# Mutating a minibinder against a Gfo/Idh/MocA family oxidoreductase

The target was a Gfo/Idh/MocA family oxidoreductase from an unclassified Okeania.

Target sequence, possibly a single domain: MTDTLRFGIVGTGWIARVIAQGLVDAKNCALVGVASRSISRAQEFGQQFGDVKGFDSWQDLIAWSGVDAIYIATPTALKEEIAVVAAQQKKHVLVDKPFY

Starting binder sequence: SLEEFRKEFESLLAQLKVAVEGDSKESKEEVVKLYEKLQDLIKRNPKESREYVMSMSEKDYVPLVLLMIRVMRVLASVPGKKDKPYVFNLAPPQ

A model of the two together, with the target as the first chain:
Amino acid sequence: MTDTLRFGIVGTGWIARVIAQGLVDAKNCALVGVASRSISRAQEFGQQFGDVKGFDSWQDLIAWSGVDAIYIATPTALKEEIAVVAAQQKKHVLVDKPFY
Amino acid sequence: SLEEFRKEFESLLAQLKVAVEGDSKESKEEVVKLYEKLQDLIKRNPKESREYVMSMSEKDYVPLVLLMIRVMRVLASVPGKKDKPYVFNLAPPQ
Repeated sequence: MTDTLRFGIVGTGWIARVIAQGLVDAKNCALVGVASRSISRAQEFGQQFGDVKGFDSWQDLIAWSGVDAIYIATPTALKEEIAVVAAQQKKHVLVDKPFY
Repeated sequence: SLEEFRKEFESLLAQLKVAVEGDSKESKEEVVKLYEKLQDLIKRNPKESREYVMSMSEKDYVPLVLLMIRVMRVLASVPGKKDKPYVFNLAPPQ
């Protein structure tokens, strides 16, 4: 019945934009939320990809019942913390590689 | 060695790429099996995995991520796995 995996993205950088487009184009996946420390950046980012809810807190995105999986595109220092919290709340997690 | 890791990693990715296109129960089971082999490979070779992914160009990296998204969709659709989230780190710590 429900076969669409609903992704949220934490971060609004270039990789987040590329992955957001891939999610929009993918079969049985949807981008449903995006988190950034700036609510205006999150909302602006989300508006580029349709019905995407902006969050000013990655914690609120993870806790939201509308999301099934989290793509973590934050700076490296936060990746582990976000991944642990998301997994504890039974969300699937994909962690982006660090950049130097 | 990084070269041995690369050969096995790329072989598993190629097999995953084929398997994710199937809609059968058998294709989904193959995705689960290949994913588990991939995770075991990374777990056994964390330094090689990190080095391989960190060295990837955007041209190669973005398709890898998109493949993993498709894989995760299949994994999430398999009954009896809903209570244990899948966690995939593309460049695990050393």

Every structure and binding outcome described here was predicted by computation rather than measured.

## The paired strands and the region around target K97

The first variant carried F88I, in the binder's strand, where F88 made backbone hydrogen bonds with target V93 and V95. For this variant, the predicted affinity improved over that of the parent, meaning the best design so far. I88 kept those bonds and added a contact with target L94, although binder L90 lost its backbone bond to target V95. Isoleucine, being beta-branched and hydrophobic, probably suited both the strand and its nonpolar neighbor. F88I was carried forward.

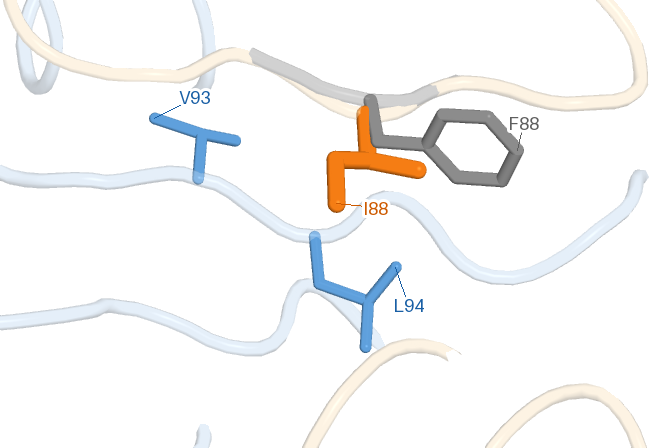
Binder mutation F88I beside target V93 and L94, with the old side chain in gray, the new one in orange and target residues in blue. Throughout, dashed lines are the polar contacts of just the one model drawn; the text goes by what most predictions agree on, which may be fewer bonds.

The next variant combined Y61K in helix 4 with K84R in a loop. Y61 lay against target I15, D96 and K97, hydrogen bonding to D96 and the K97 backbone, while K84 only grazed target H92. This variant was predicted to be a far worse binder than the parent. R84 still grazed H92, but K61 lost the tyrosine's contacts and set a positive charge near target K97. Lost packing and repulsion at position 61 were the likely cause, though neither mutation was tested alone.

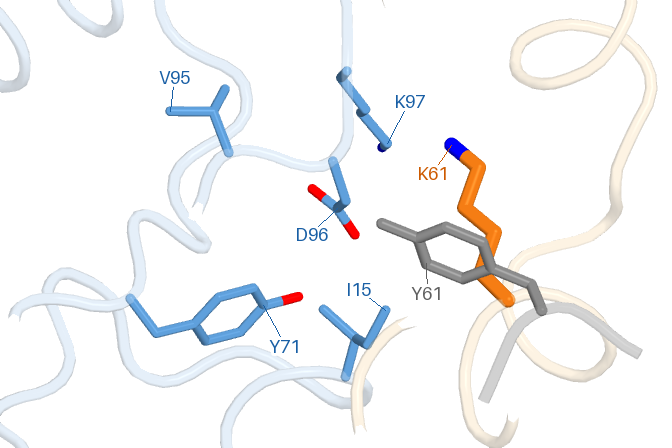
Binder mutation Y61K with target I15, Y71, D96 and K97.

V53D in helix 3 was paired with N89M in the strand. V53 touched target K97 and bonded to it through its own backbone, and N89 rested on target V95. Introduced into the binder, the pair gave a computed affinity that was severely compromised. Both new residues kept those contacts, but binder M54 lost target P98, and binder Y86 lost its packing against target H92. Aspartate favors helices poorly and may have unsettled helix 3, but the two effects could not be separated.

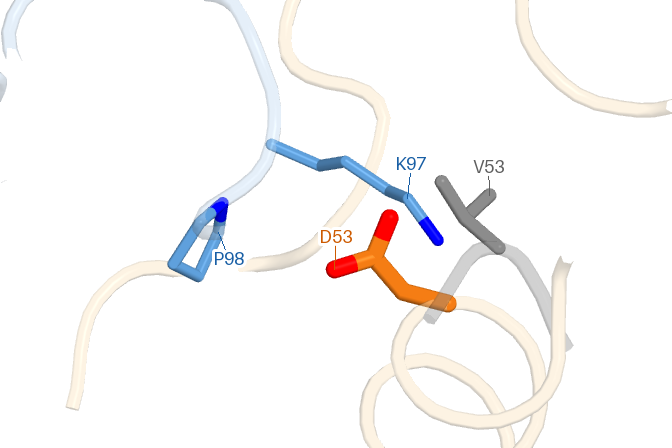
Binder mutation V53D near target K97 and P98.

## Helix 4 and the nearby loops

I69L in helix 4 came with D83W in a loop. I69 sat against target F7, L23 and L94, whereas D83 hardly reached target K90. As I read the prediction, the pair was a large loss for binding. Both positions kept their partners, and only the contact between binder M54 and target Y100 disappeared. The contacts did not explain so large a drop.

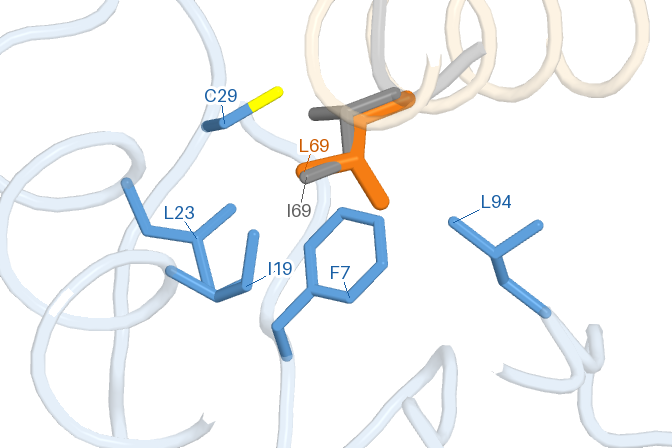
Binder mutation I69L among target F7, L23 and L94.

R70E reversed the charge of a helix 4 residue that had no consistent target contact. The variant was set against the parent, and its modelled binding was found to be indistinguishable. E70 merely brushed target A26, suggesting that the position contributed little in this parent. The mutation was not kept.

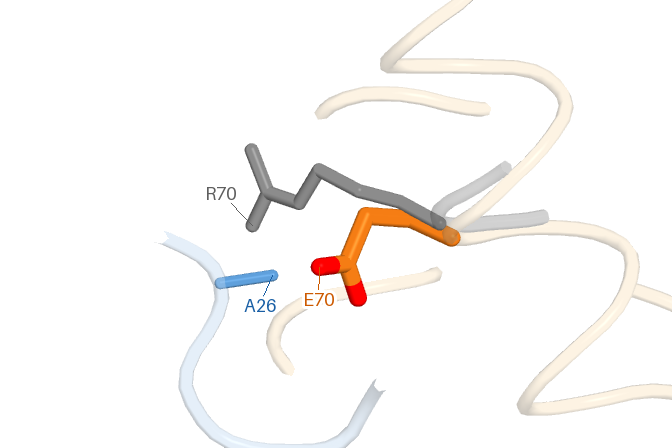
Binder mutation R70E near target A26.

Another variant joined I42R in helix 2 to R73S in helix 4. I42 made no lasting target contact, while R73 lay against target D3, L5, N28 and C29 and hydrogen bonded to the backbones of D3 and N28. For this variant, the predicted affinity improved. R42 likewise did not engage the target, and S73 kept the L5 contact and the N28 bond. Elsewhere, binder D23 gained a salt bridge with target K27, binder M54 met target K97, and binder Y61 reached target F99. The small serine may have let the surfaces settle together, though an indirect effect of R42 was also possible. Both mutations passed into the new parent.

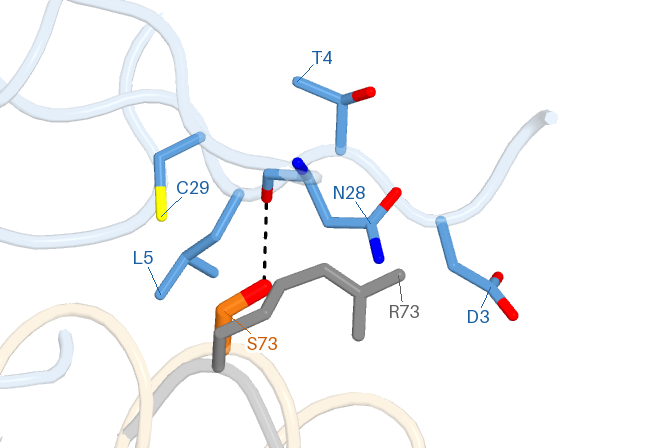
Binder mutation R73S with target D3, L5, N28 and C29.

A91E changed a residue in the loop after the binder's strand, where alanine touched target K97. The variant was predicted to be a worse binder than the parent. E91 lay against target P98 instead and formed no salt bridge with K97. The site probably had too little room for glutamate to make use of the nearby positive charge.

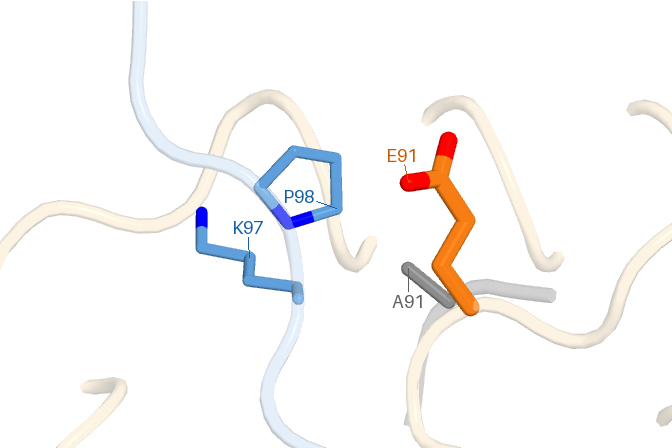
Binder mutation A91E beside target K97 and P98.

I69A shortened a helix 4 side chain that now touched target F7, L23, C29 and L94. Introduced into the binder, it gave a computed affinity that was conserved. The alanine reached only F7, but binder L66 picked up target L23, and binder K28 formed a salt bridge with target D3. These gains may have offset the lost packing. The parent retained I69.

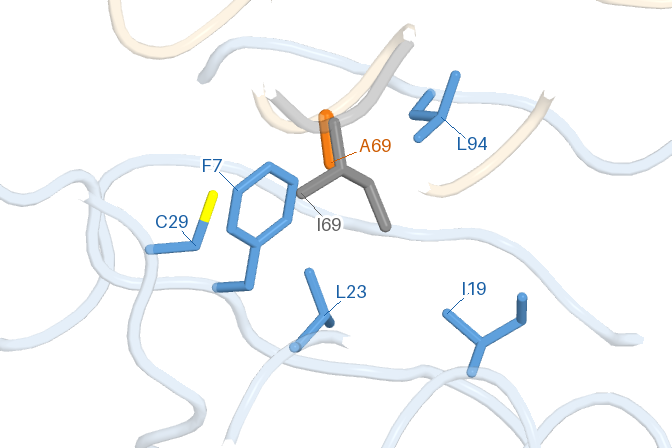
Binder mutation I69A among target F7, L23, C29 and L94.

V65T put a hydroxyl in place of a methyl group in helix 4, where V65 met target I19 and Y71. The way I saw it, this was a predicted loss for binding. T65 kept both partners, but binder Y61 lost target I15. Since threonine and valine are similar in shape, the likely cost was placing a polar group in hydrophobic surroundings.

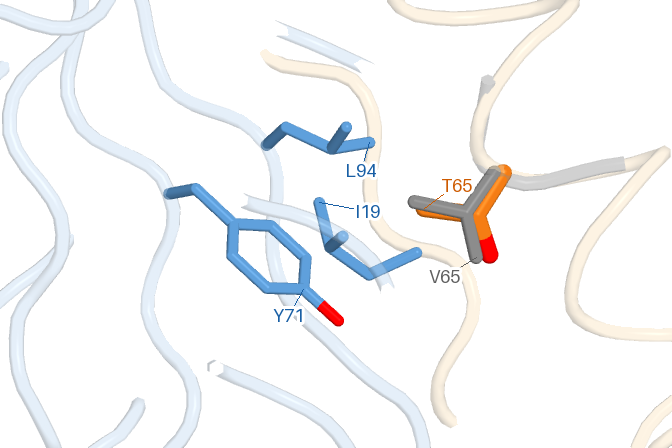
Binder mutation V65T with target I19, Y71 and L94.

## The edges of the interface

R50Y altered a helix 3 residue in only glancing contact with target P98 and Y100. Set against the parent, the variant was indistinguishable in modelled binding and was not kept. Y50 skimmed the same residues, apparently too far out for its ring to add useful packing.

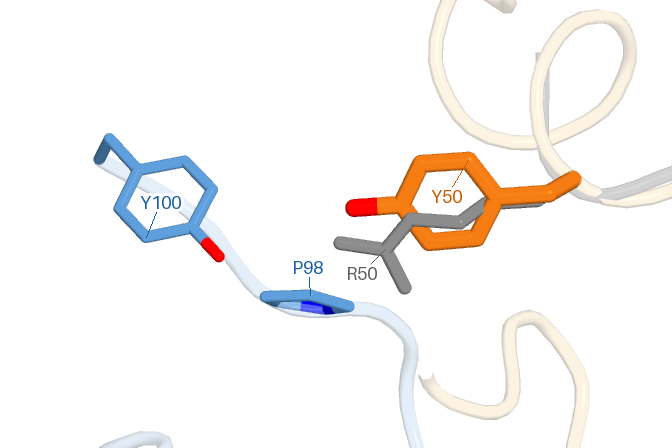
Binder mutation R50Y near target P98 and Y100.

P85V lay in the loop before the binder's strand, where proline rested on target A87 and K90. For this variant, the predicted affinity held steady. Valine made the same contacts, so a compact nonpolar side chain seemed sufficient without proline's ring. The parent stayed as it was.

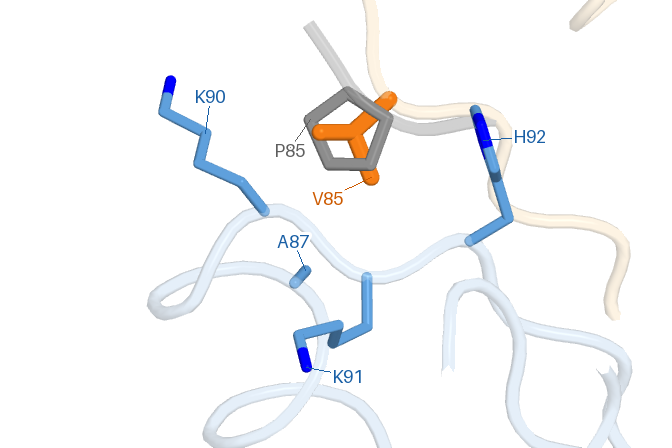
Binder mutation P85V beside target A87, K90 and K91.

A91M replaced the alanine touching target K97 with a long, uncharged side chain. The variant was predicted to be a far worse binder than the parent. M91 contacted target K79 and V95 instead, while binder M54 lost target K97 and binder Y61 lost target I15. With glutamate and methionine both unfavorable, size seemed a better explanation than charge.

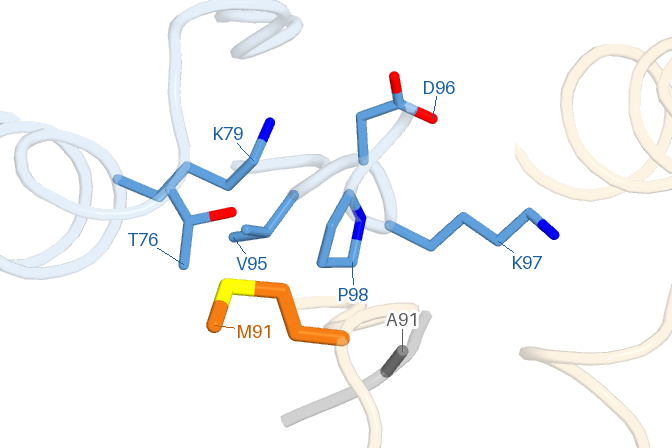
Binder mutation A91M with target K79, V95 and K97.

R70E was then combined with Y86V, just before the binder's strand. In this parent, R70 touched target A26 and K27 and bonded to the K27 backbone, despite their like charges. Y86 lay against target H92 and used its backbone to bond with H92 and V93. Together, the mutations gave a computed affinity that was badly compromised. V86 preserved the tyrosine's contacts, but E70 disengaged from the target, and binder S73 lost its bond to target N28. R70 may have mattered more now that it held the target's loop, though Y86V could have contributed.

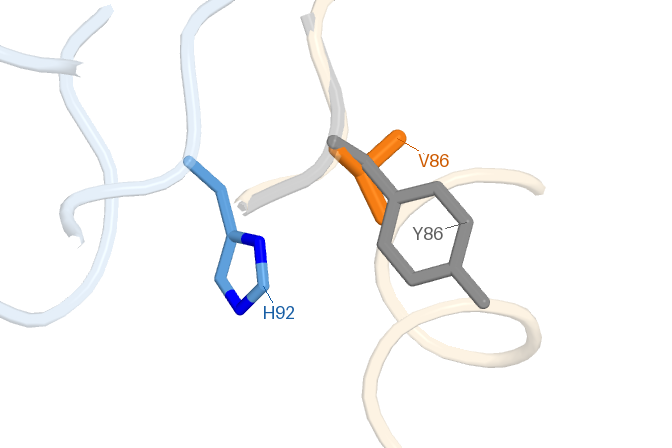
Binder mutation Y86V beside target H92.

## The hydrophobic face and the adjoining strand

V62Y enlarged a helix 4 residue that rested on target V18. As I read the prediction, it was a loss for binding. Y62 kept V18 and added target I15, but binder E58 lost target W14 and binder R70 lost target A26. The bulky ring may have nudged the helix, giving up more than it gained.

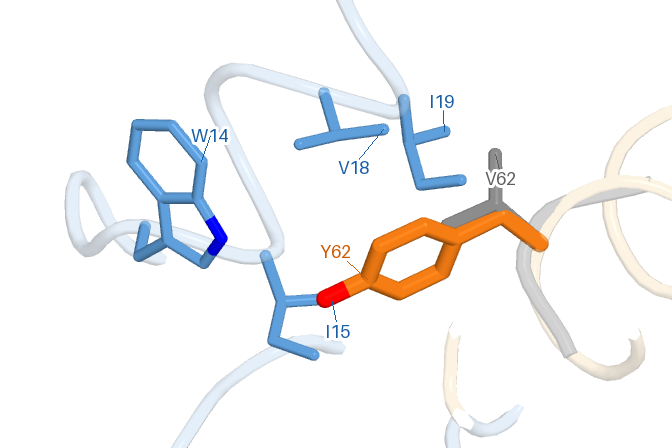
Binder mutation V62Y with target W14, I15 and V18.

I69A was next paired with N89D. Binder I69 touched target F7, L23, C29 and L94, and N89 touched target V95. Compared with the parent, the variant's modelled binding was found to be indistinguishable, and neither mutation was kept. D89 still met V95, and the alanine again reached only F7. Binder V62 and L66 gained target I19 and L23 respectively, perhaps compensating.

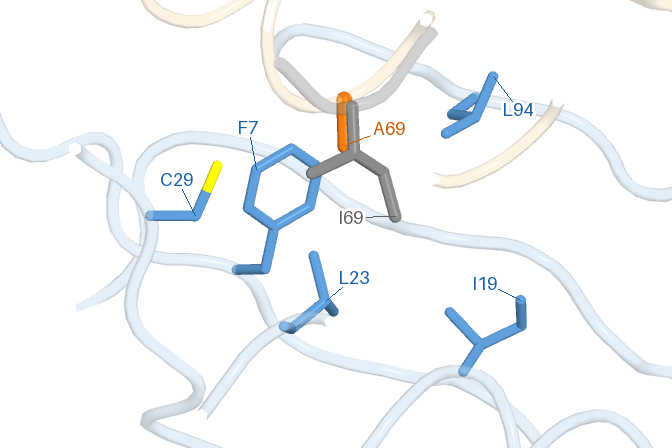
Binder mutation I69A with target F7, I19 and L23.

M72I introduced a branched side chain in helix 4, where methionine spanned target L5, F7, H92, V93 and L94. For this variant, the predicted affinity held steady. I72 retained only F7 and H92, so the contacts did not readily explain the tolerance, unless those were the ones that mattered most. The parent kept M72.

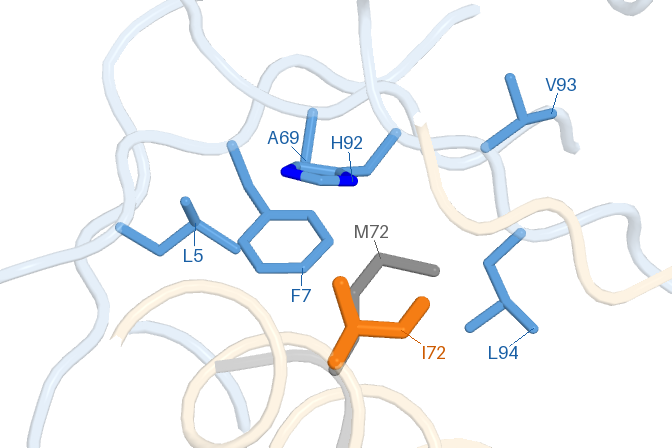
Binder mutation M72I among target L5, F7, H92, V93 and L94.

Y86V was also tried with N89D. Binder Y86 engaged target H92 and V93, and N89 lay against target V95. The variant was predicted to be about as good a binder as the parent and was not adopted. All those contacts survived, probably because they depended largely on the backbone. This pointed toward R70E, or its combination with Y86V, as the source of the earlier large loss.

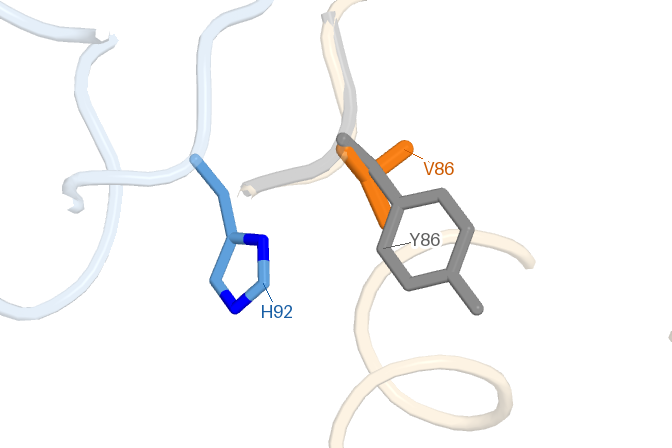
Binder mutation Y86V next to target H92.

I69A was combined with P85V, changing the isoleucine against target F7, L23, C29 and L94 and the proline against target A87 and K90. Introduced into the binder, the pair gave a computed affinity that was conserved. V85 kept the proline's partners, the alanine held only F7, and binder V62 and L66 again reached target I19 and L23, possibly making up the difference. Neither mutation was carried forward.

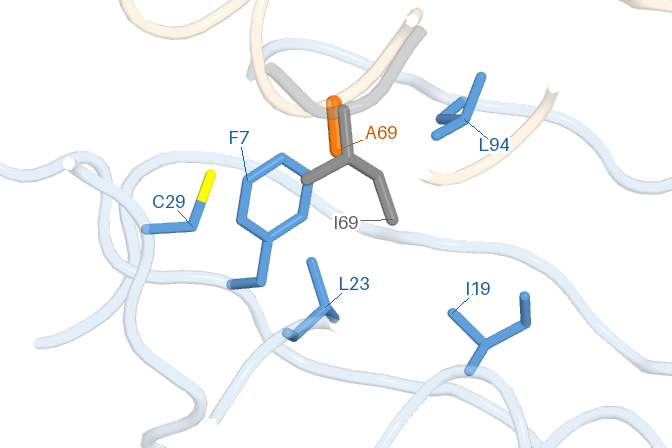
Binder mutation I69A surrounded by target F7, I19, L23, C29 and L94.

## What this target wants from a binder

The best design overall carried I42R, R73S and F88I. It was predicted to bind far better than the starting design, and its interface was modelled with confidence.

Final binder sequence: SLEEFRKEFESLLAQLKVAVEGDSKESKEEVVKLYEKLQDLRKRNPKESREYVMSMSEKDYVPLVLLMIRVMSVLASVPGKKDKPYVINLAPPQ

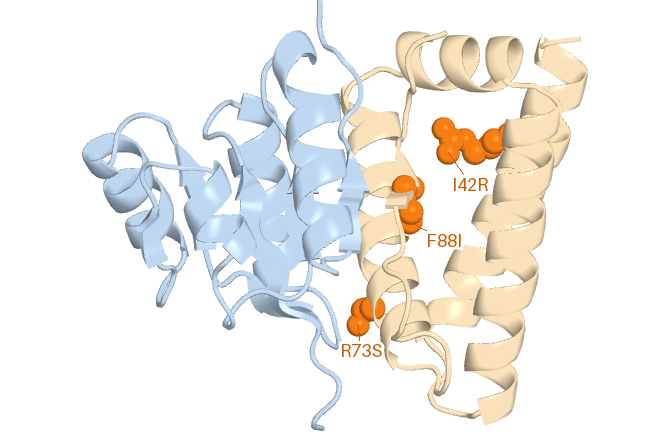
The whole final complex, with the target in pale blue, the binder in pale orange and the side chains changed by I42R, R73S and F88I as orange spheres.

The predictions favored a binder strand paired with target V93 and V95, with isoleucine at position 88 reaching target L94. They also favored a largely nonpolar face on helix 4, running through binder positions 62, 65, 66, 69 and 72. Near one end of that helix, binder Y61 supplied aromatic packing and hydrogen bonds around target D96 and K97. Near the other, a small S73 was favored when introduced together with R42, and in that setting R70 appeared worth keeping for its hold on the backbone of target K27.

Several binder positions accepted alternatives without predicted gain: tyrosine at 50, alanine at 69, isoleucine at 72, valine at 85, and valine at 86 together with aspartate at 89.

The predictions argued against longer side chains in place of binder A91, a bulky ring at V62 and a polar group at V65. They strongly disfavored the pairs Y61K with K84R, V53D with N89M, I69L with D83W, and R70E with Y86V, although no single mutation in those pairs was isolated as the cause.